Interviewer: The target is a carboxypeptidase regulatory-like domain-containing protein from Acinetobacter johnsonii: MTDYAGFPELKKHFKIGYVRFVVNSTYHGSGAIDGDITKEMVNYANAKICVFDRINRALIWEFSPNTDGRYSVRNINPNREYFILAFDNAREYNAVIEDMVKPYDLLQ

The starting antibody Fv, numbered sequentially along each chain, is: VH: QVQLVQSGAEVKKPGSSVKVSCKASGGTFDDYAFIWVRQAPGQGLEWMGRILPEYDHTNYAQKFQGRVTITADKSTTTAYMELSSLRSEDTAVYYCARHDLSYPYDPADDWGQGTLVTVSS VL: DIQMTQSPSTLSASVGDRVTITCRASQSIGYYLAWYQQKPGKAPKLLIYKAYRLESGVPSRFSGSGSGTEFTLTISSLQPDDFATYYCQQVYKPPYTFGQGTKLEIK

Predicted starting complex, target first:
């Protein structure tokens, strides 16, 4: 399994799971995105979550949700739009997309 | 187990100031928002303000704007709330609370024991 | 500022009863509502976040519902430990205001 844990700076900026972070001011900021992964109204953590730049479709962040099925990304640029894919690691459910995601600005 | 420990009760005269401390343990200090809430005797909960220590960013309720100052000291993992120009109606229990910024819409799930501030002549 | 209004202000009920407490927001807050329980002399204890999600360790007889401007907290079968004051709070935007509280008393 490919693992981003060798980048301590990434862990400093993000609190959950395996993360892919490029040191790039374009995507860094005061924003946060959070959500829930559920399966039949019950929390579901056996998933992979990918965050993309909405315009150029670049993969920004790839991680797993917490054991409670919740996920978040903090310190993301709130002035850009993203889309999010969630994949079922068990391959029992289709991938889910959330489009036009605008982060919550923590400094509001 | 209590992870937010507040300073002790205080008795103050009208016109003075009070500064309440909130010592945090557990977790990483910069990963939290710290919130101050007060409750006058027999009354409900009143949100006063918050600080995001990582960003040194504060929000205050309009009622307290100009009288309240919320600060944080990462080196001592302590948040502070100072209320100036005290009046008798400021008599209340002052709570600090925090929540993990991983979920920015989450409410405070960790509360201090409260600090009674009594304002009397 | 977003105003939060709870009803009723006081509710009398017996052990085993189903009780419902309502909270109304002055503008839409989506699902960003919390419910707390507070007993005399104690700090508030979080029960529900995101309108419907139970905080860890909270008994399943507590449930929350609603979105937008109308929200409810329900206790399906009241227990002796549930007699307390309950508060809603919006956590959508600062200032993060509380409702005025609902005191749940033994009948």
């Amino acid at each position: 399994m490919t693992d981003y844990a060798g980048f301590p700076e990434l862990k400093k900026h993000f609190k959950i799971g395996y993360v892919r972070f490029v040191v790039n001011s374009t995507y860094h900021g005061s924003g946060a995105i959070d959500g829930d992964i559920t399966k039949e109204m019950v929390n579901y953590a056996n998933a992979k979550i990918c965050v993309f730049d909405r315009i150029n479709r670049a993969l920004i962040w790839e991680f797993s949700p917490n054991t409670d099925g919740r996920y978040s990304v903090r310190n993301i640029n709130p002035n850009r739009e993203y889309f999010i894919l969630a994949f079922d690691n068990a391959r029992e459910y289709n991938a889910v997309i959330e489009d036009m995601v605008k982060p919550y600005d923590l400094l509001q | 187990q209590v992870q937010l420990v507040q300073s002790g009760a205080e008795v103050k005269k009208p016109g003075s100031s009070v500064k309440v401390s909130c010592k945090a343990s557990g977790g990483t200090f910069d990963d939290y928002a710290f919130i101050w809430v007060r409750q006058a005797p027999g009354q409900g909960l009143e949100w006063m303000g918050r600080i995001l220590p990582e960003y040194d960013h504060t929000n205050y309720a309009q009622k307290f704007q100009g009288r309240v100052t919320i600060t944080a000291d990462k080196s001592t993992t302590t948040a502070y709330m100072e209320l100036s120009s005290l009046r008798s109606e400021d008599t209340a229990v002052y709570y600090c609370a925090r929540h993990d910024l991983s979920y920015p819409y989450d409410p405070a799930d960790d509360w201090g024991q409260g600090t009674l501030v009594t304002v009397s002549s | 500022d977003i105003q939060m209004t709870q009803s009723p202000s006081t509710l009398s009920a017996s052990v085993g009863d189903r009780v419902t407490i309502t909270c109304r927001a002055s503008q839409s807050i989506g699902y960003y509502l919390a419910w707390y329980q507070q007993k005399p002399g104690k700090a508030p204890k979080l029960l529900i976040y995101k309108a419907y999600r139970l905080e860890s360790g909270v008994p399943s007889r507590f449930s929350g519902s609603g979105s937008g401007t109308e929200f409810t907290l329900t206790i399906s079968s009241l227990q002796p430990d549930d007699f307390a004051t309950y508060y809603c709070q919006q956590v959508y935007k600062p200032p993060y205001t509380f409702g005025q509280g609902t005191k749940l008393e033994i009948k």

All structures and binding effects here are computed, not measured, and may be mistaken.

What happens with heavy S102->T + heavy Y103->M + heavy P104->K?

Designer: In CDR-H3, the serine backbone hydrogen-bonds to target S72. The tyrosine bonds to target N66 and lies along R70, Y71 and S72, while the proline meets target A32, D34, Y104 and L106. The mutant is predicted to bind far worse than the start. No reliable pose emerges to explain why.

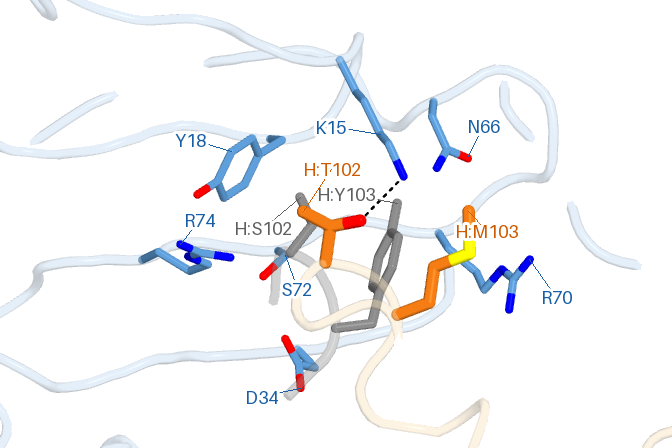
Heavy Y103->M and S102->T near target N66, R70 and S72, with old side chains gray, new ones orange and target residues blue. In every panel, a dashed line is a polar contact in that particular model; the text goes by what most predictions agree on, which may be fewer bonds.

Interviewer: What about heavy Y103->F alone, removing the hydroxyl that bonds to target N66?

Designer: Predicted binding is about the same, so the start remains the running best. The ring keeps its packing and adds target D34, suggesting the hydroxyl is dispensable.

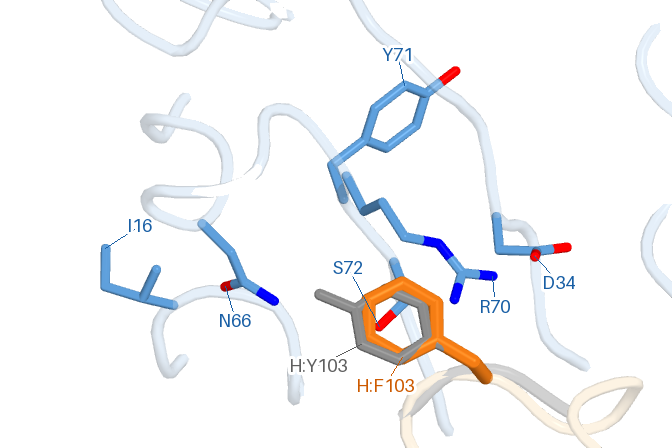
Heavy Y103->F beside target D34, N66, R70, Y71 and S72.

Interviewer: And light R53->L?

Designer: This CDR-L2 arginine forms a salt bridge with target D36 but sits near the positive target R70. The prediction hardly moves, and arginine stays. Leucine makes no lasting contact, so the lost attraction and relieved repulsion may cancel.

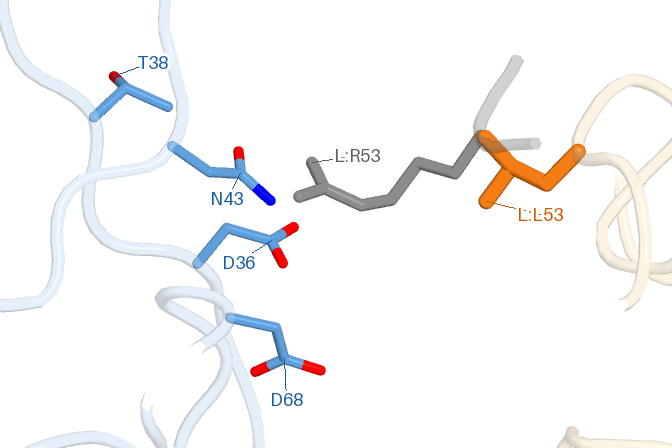
Light R53->L near target D36, N43 and D68.

Interviewer: What does heavy Y105->R do?

Designer: The CDR-H3 tyrosine rests against target Y104. This mutant is predicted to bind better and becomes the running best. Arginine keeps that packing and adds a backbone hydrogen bond to the same residue. Heavy L101 and P104 gain contacts with target R74, and light Y32 bonds to target D34, though heavy D31 loses its bridge to target R74. The loop may simply settle more snugly.

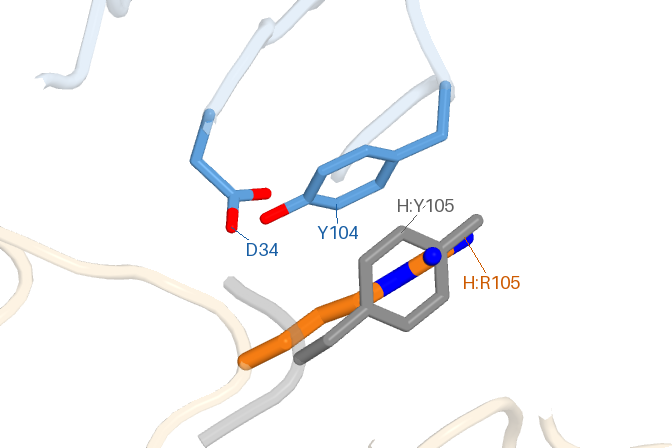
Heavy Y105->R with target D34 and Y104.

Interviewer: How about heavy D31->Y + heavy H57->L + light Y32->K?

Designer: The CDR-H1 aspartate now pairs with target R20, the CDR-H2 histidine touches target L107 and bonds to its backbone, and the CDR-L1 tyrosine bonds to target D34. The combination is predicted to bind much worse. Losing those polar contacts could be responsible, but there is no dependable structure to check.

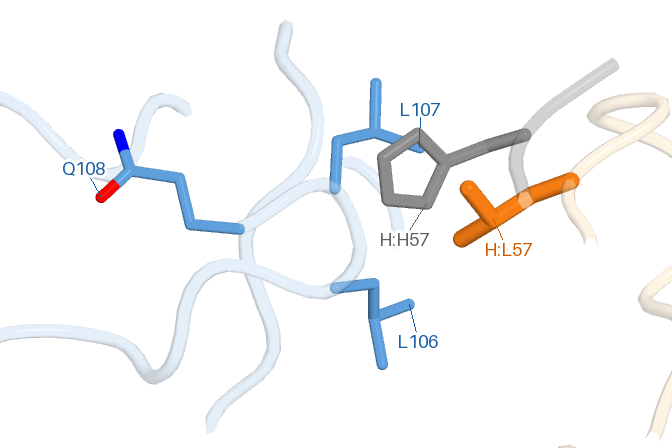
Heavy H57->L beside target L106, L107 and Q108.

Interviewer: And heavy R50->K + heavy S102->R + heavy R105->S?

Designer: Heavy R50, in CDR-H2, bonds to the backbone of target L106. The serine bonds to target Y18 and S72, and heavy R105 holds target Y104. This one is predicted to bind worse. The shorter lysine only grazes the target, heavy S105 switches to target D34, and heavy Y103 slips off target Y71 and S72. Any of these could contribute.

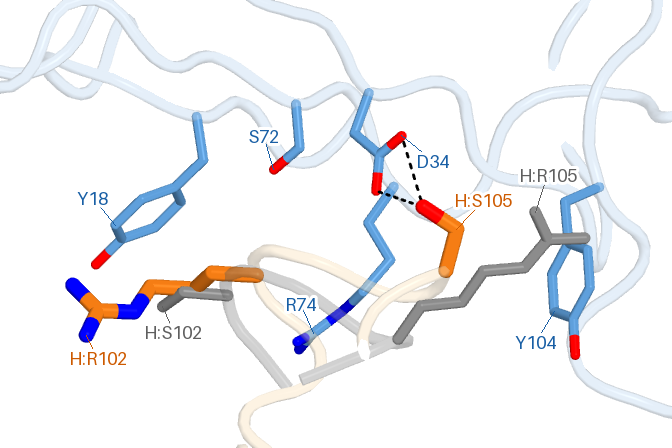
Heavy S102->R and R105->S among target Y18, D34, S72 and Y104.

Interviewer: What about light Y31->F?

Designer: This CDR-L1 tyrosine has no persistent target contact. Predicted binding is essentially unchanged, and the substitution is left behind. Phenylalanine finds no steady partner either, which probably explains it.

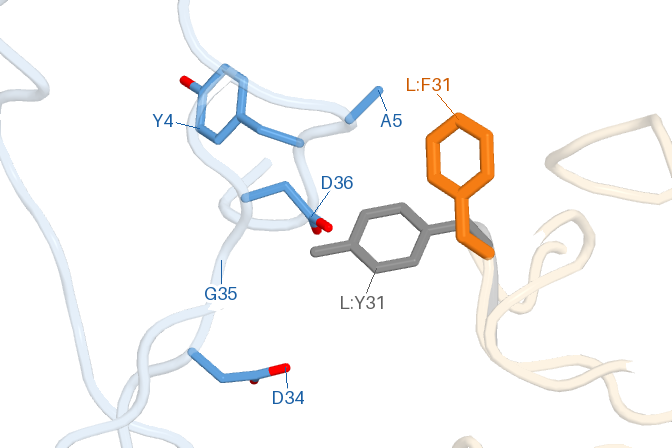
Light Y31->F with target Y4, D34 and D36.

Interviewer: Take heavy H57->L + heavy Y103->N + light Y49->W.

Designer: The histidine holds target L107, the heavy tyrosine covers the target strand from R70 to S72, and the light framework tyrosine leans on target R70. The mutant is predicted to bind far worse. Leucine still touches target L107 but cannot make the side-chain hydrogen bond, and asparagine and tryptophan reach only target R70. Heavy N59 also releases target Q108. Weakening two patches together is the likely cost.

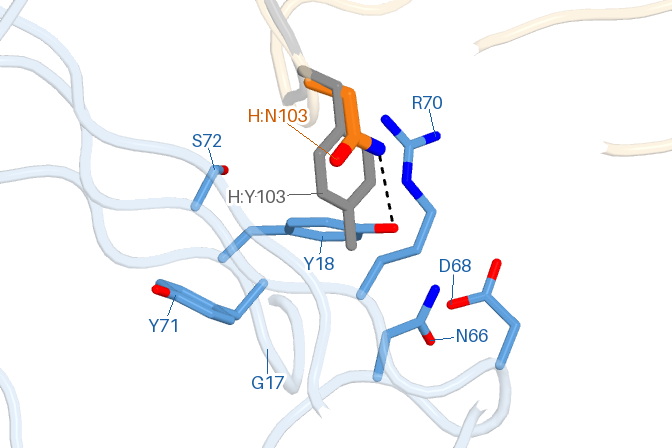
Heavy Y103->N near target N66, R70, Y71 and S72.

Interviewer: What comes of heavy P104->A + heavy R105->M + light Y52->F?

Designer: The proline nestles against target R74, Y104 and L106, the arginine holds target Y104, and the CDR-L2 tyrosine bonds to target D36. Binding is predicted to be worse. The pose shifts, alanine keeps only target L106, methionine packs without the backbone bond, and phenylalanine loses target D36. The losses may add up.

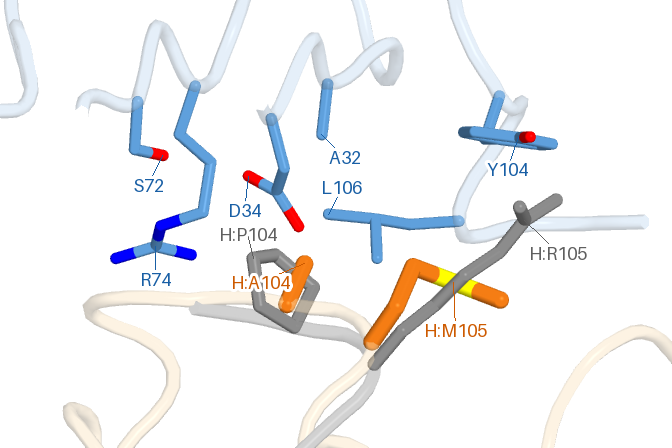
Heavy P104->A and R105->M beside target R74, Y104 and L106.

Interviewer: And heavy S102->N + heavy Y103->F + light Y92->D?

Designer: The serine bonds to target Y18 and S72, heavy Y103 bonds to target N66 and covers the strand, and light Y92, in CDR-L3, has no stable partner. Predicted to bind better, this becomes the running best. In a shifted pose, asparagine bonds to target R74, phenylalanine adds packing against target Y18 and D34, and the aspartate backbone bonds to target Y104. Heavy D31 gains bridges to target K15 and R74. These gains seem to outweigh some losses elsewhere, but no single substitution can take the credit.

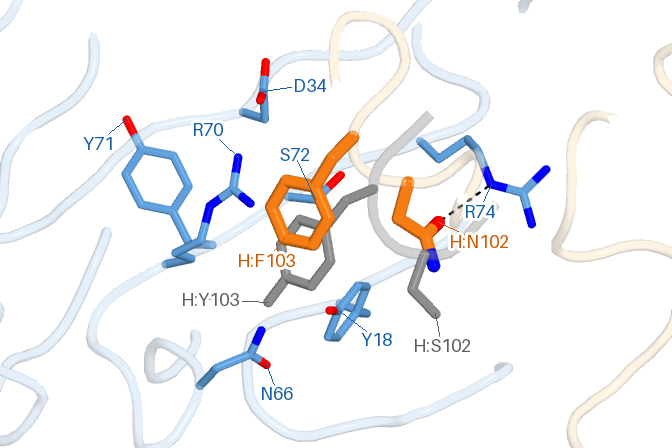
Heavy Y103->F and S102->N among target Y18, D34, R70, S72 and R74.

Interviewer: What about heavy R50->T + heavy N59->T + heavy F103->L?

Designer: The two CDR-H2 residues bond to the target backbone at L106 and Q108, while the ring spans the strand. The result is predicted to bind much worse. Neither threonine keeps steady contact, leucine retains only target R70, and heavy N102 loses its bond to target S72. The replacements probably lack the reach.

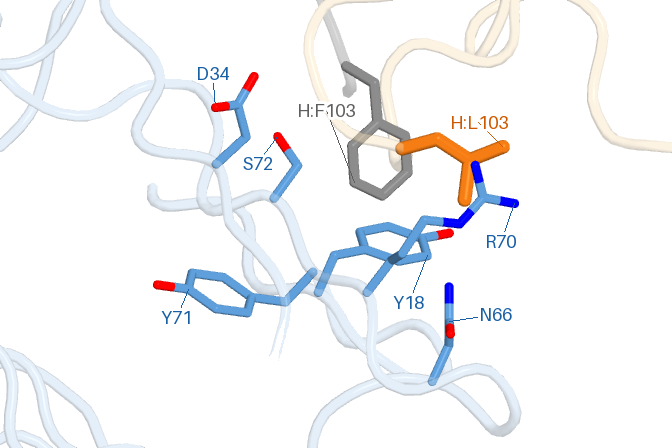
Heavy F103->L near target R70, Y71 and S72.

Interviewer: How does heavy Y55->K fare?

Designer: This CDR-H2 tyrosine bonds to target R74 and N75 and lies against N75, L106 and L107. With lysine, the antibody is predicted to bind worse. Only the target L107 contact survives, and heavy D31 and E54 lose bridges to target K15 and R20, respectively. Losing the ring and hydroxyl likely hurts, as may adding positive charge near a basic patch.

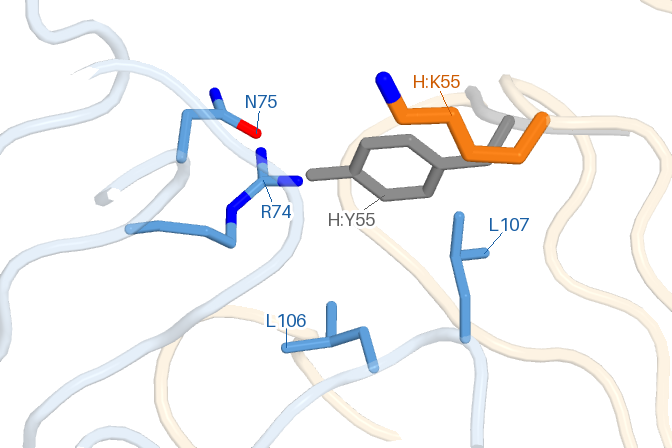
Heavy Y55->K beside target R74, N75, L106 and L107.

Interviewer: And heavy D30->E + light Y49->D + light Y96->F?

Designer: The CDR-H1 aspartate grazes target R74, light Y49 brushes target R70, and light Y96, in CDR-L3, bonds to target Y104. The mutant is predicted to bind better, so all three substitutions carry forward. The contacts don't explain it: glutamate still only grazes, light D49 has no steady partner, and phenylalanine gives up the hydrogen bond.

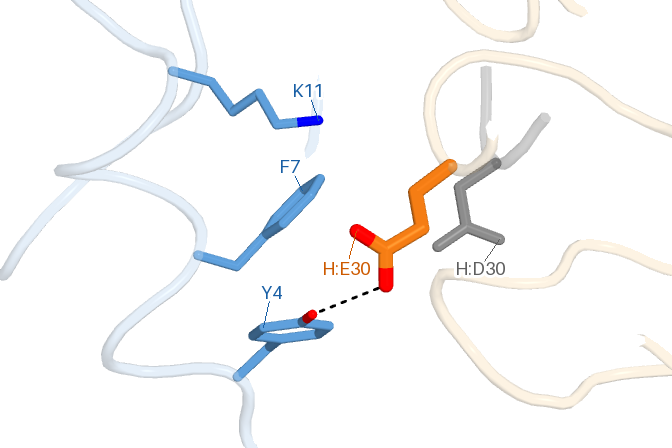
Heavy D30->E with target Y4, F7 and K11.

Interviewer: What happens with heavy E30->D + heavy F103->Y + light D92->Y?

Designer: The glutamate skims target R74, the ring covers target D34 and the strand, and light D92 bonds through its backbone to target Y104. Restoring the starting residues gives a mutant predicted to bind worse. Heavy D30 remains peripheral, heavy Y103 loses target Y71, and light Y92 loses the backbone bond. Since the two rings were interchangeable earlier, the other reversions may matter more, though neither is isolated.

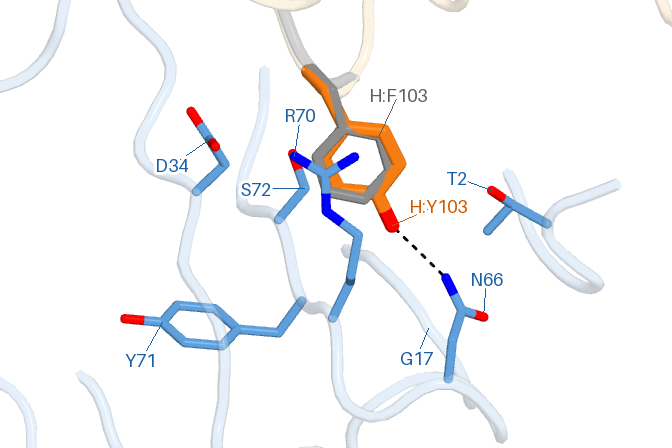
Heavy F103->Y near target D34, R70, Y71 and S72.

Interviewer: How about light F96->M?

Designer: The phenylalanine only brushes target Y104. Predicted binding stays about level, and the running best stands. Methionine makes similarly faint contact, suggesting the ring is not essential here.

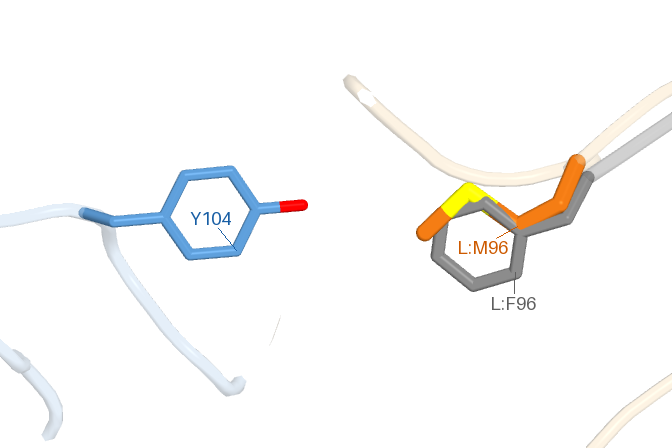
Light F96->M beside target Y104.

Interviewer: And heavy E54->M + heavy N59->T + heavy P104->I?

Designer: The CDR-H2 glutamate bridges to target R20 and R74, the asparagine bonds to the backbone of target Q108, and the proline fits against target A32, Y104 and L106. This mutant is predicted to bind far worse. Its pose is too uncertain to read, but lost charge pairing and an altered loop shape are plausible causes.

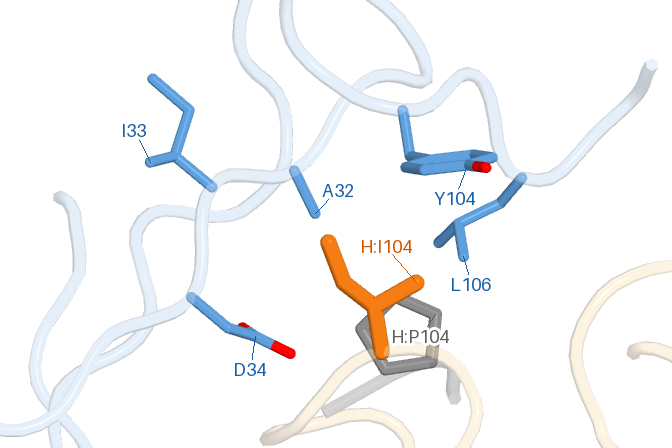
Heavy P104->I among target A32, Y104 and L106.

Interviewer: What does heavy N102->R do alone?

Designer: The asparagine touches target Y18 and bonds to target S72 and R74. The arginine version is predicted to bind worse. It keeps target Y18 and the backbone bond to target S72 but loses target R74. A small neutral side chain probably suits that positive neighbor better than a long cation does.

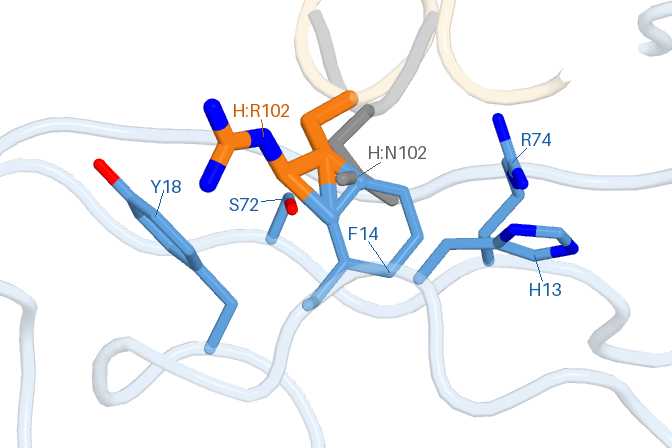
Heavy N102->R near target Y18, S72 and R74.

Interviewer: What about heavy D31->Q + heavy D106->Q + light P94->L?

Designer: Heavy D31 pairs with target K15, R20 and R74, and heavy D106, in CDR-H3, with target R70. The CDR-L3 proline rests on target Q108. Predicted binding is far worse. Heavy Q31 loses steady contact, heavy Q106 makes only a hydrogen bond, and leucine scarcely meets target Q108. Heavy H57 and N59 also lose their bonds to the target backbone. Both charge pairing and the hold on the target's tail appear to suffer.

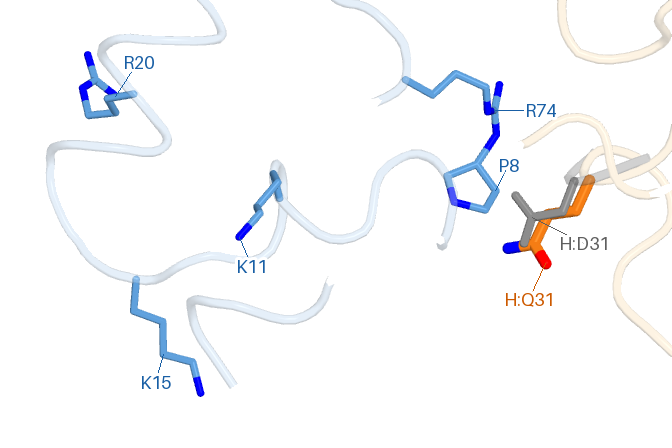
Heavy D31->Q with target K15, R20 and R74.

Interviewer: Which design comes out best overall?

Designer: It carries heavy D30->E + heavy S102->N + heavy Y103->F + heavy Y105->R + light Y49->D + light Y92->D + light Y96->F. It is predicted to bind far better than the start, with a confidently modelled interface.

Its sequence is: VH: QVQLVQSGAEVKKPGSSVKVSCKASGGTFEDYAFIWVRQAPGQGLEWMGRILPEYDHTNYAQKFQGRVTITADKSTTTAYMELSSLRSEDTAVYYCARHDLNFPRDPADDWGQGTLVTVSS VL: DIQMTQSPSTLSASVGDRVTITCRASQSIGYYLAWYQQKPGKAPKLLIDKAYRLESGVPSRFSGSGSGTEFTLTISSLQPDDFATYYCQQVDKPPFTFGQGTKLEIK

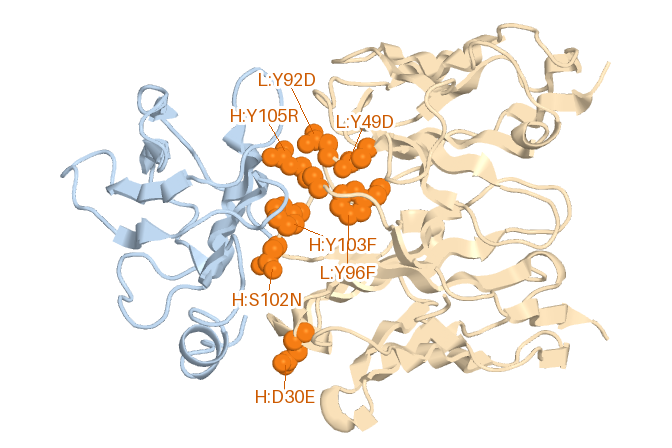
The whole final complex, with the target pale blue, the binder pale orange and side chains that differ from the start as orange spheres.

Interviewer: So what does this target want from a binder?

Designer: The predictions favor an interface led by the heavy chain. Acids at heavy 31 and 54 face the target's basic K15, R20 and R74 patch, and another at heavy 106 meets target R70. In CDR-H3, they favor a small polar residue at 102, an aromatic ring at 103 along the target strand, proline at 104 and arginine at 105 against target Y104. Heavy Y55 combines packing with hydrogen bonds, while heavy R50, H57 and N59 bond to the backbone of the target's tail, L106 to Q108.

Light 31, 53 and 96 tolerate the single substitutions tried, and light D92 may help. The predictions argue against lysine at heavy 55 and arginine at heavy 102, both near target R74. They also disfavor neutralizing those heavy-chain acids, giving up the ring at heavy 103 or proline at heavy 104, and shortening the side chains that hold the tail, though those lessons rest on combined substitutions.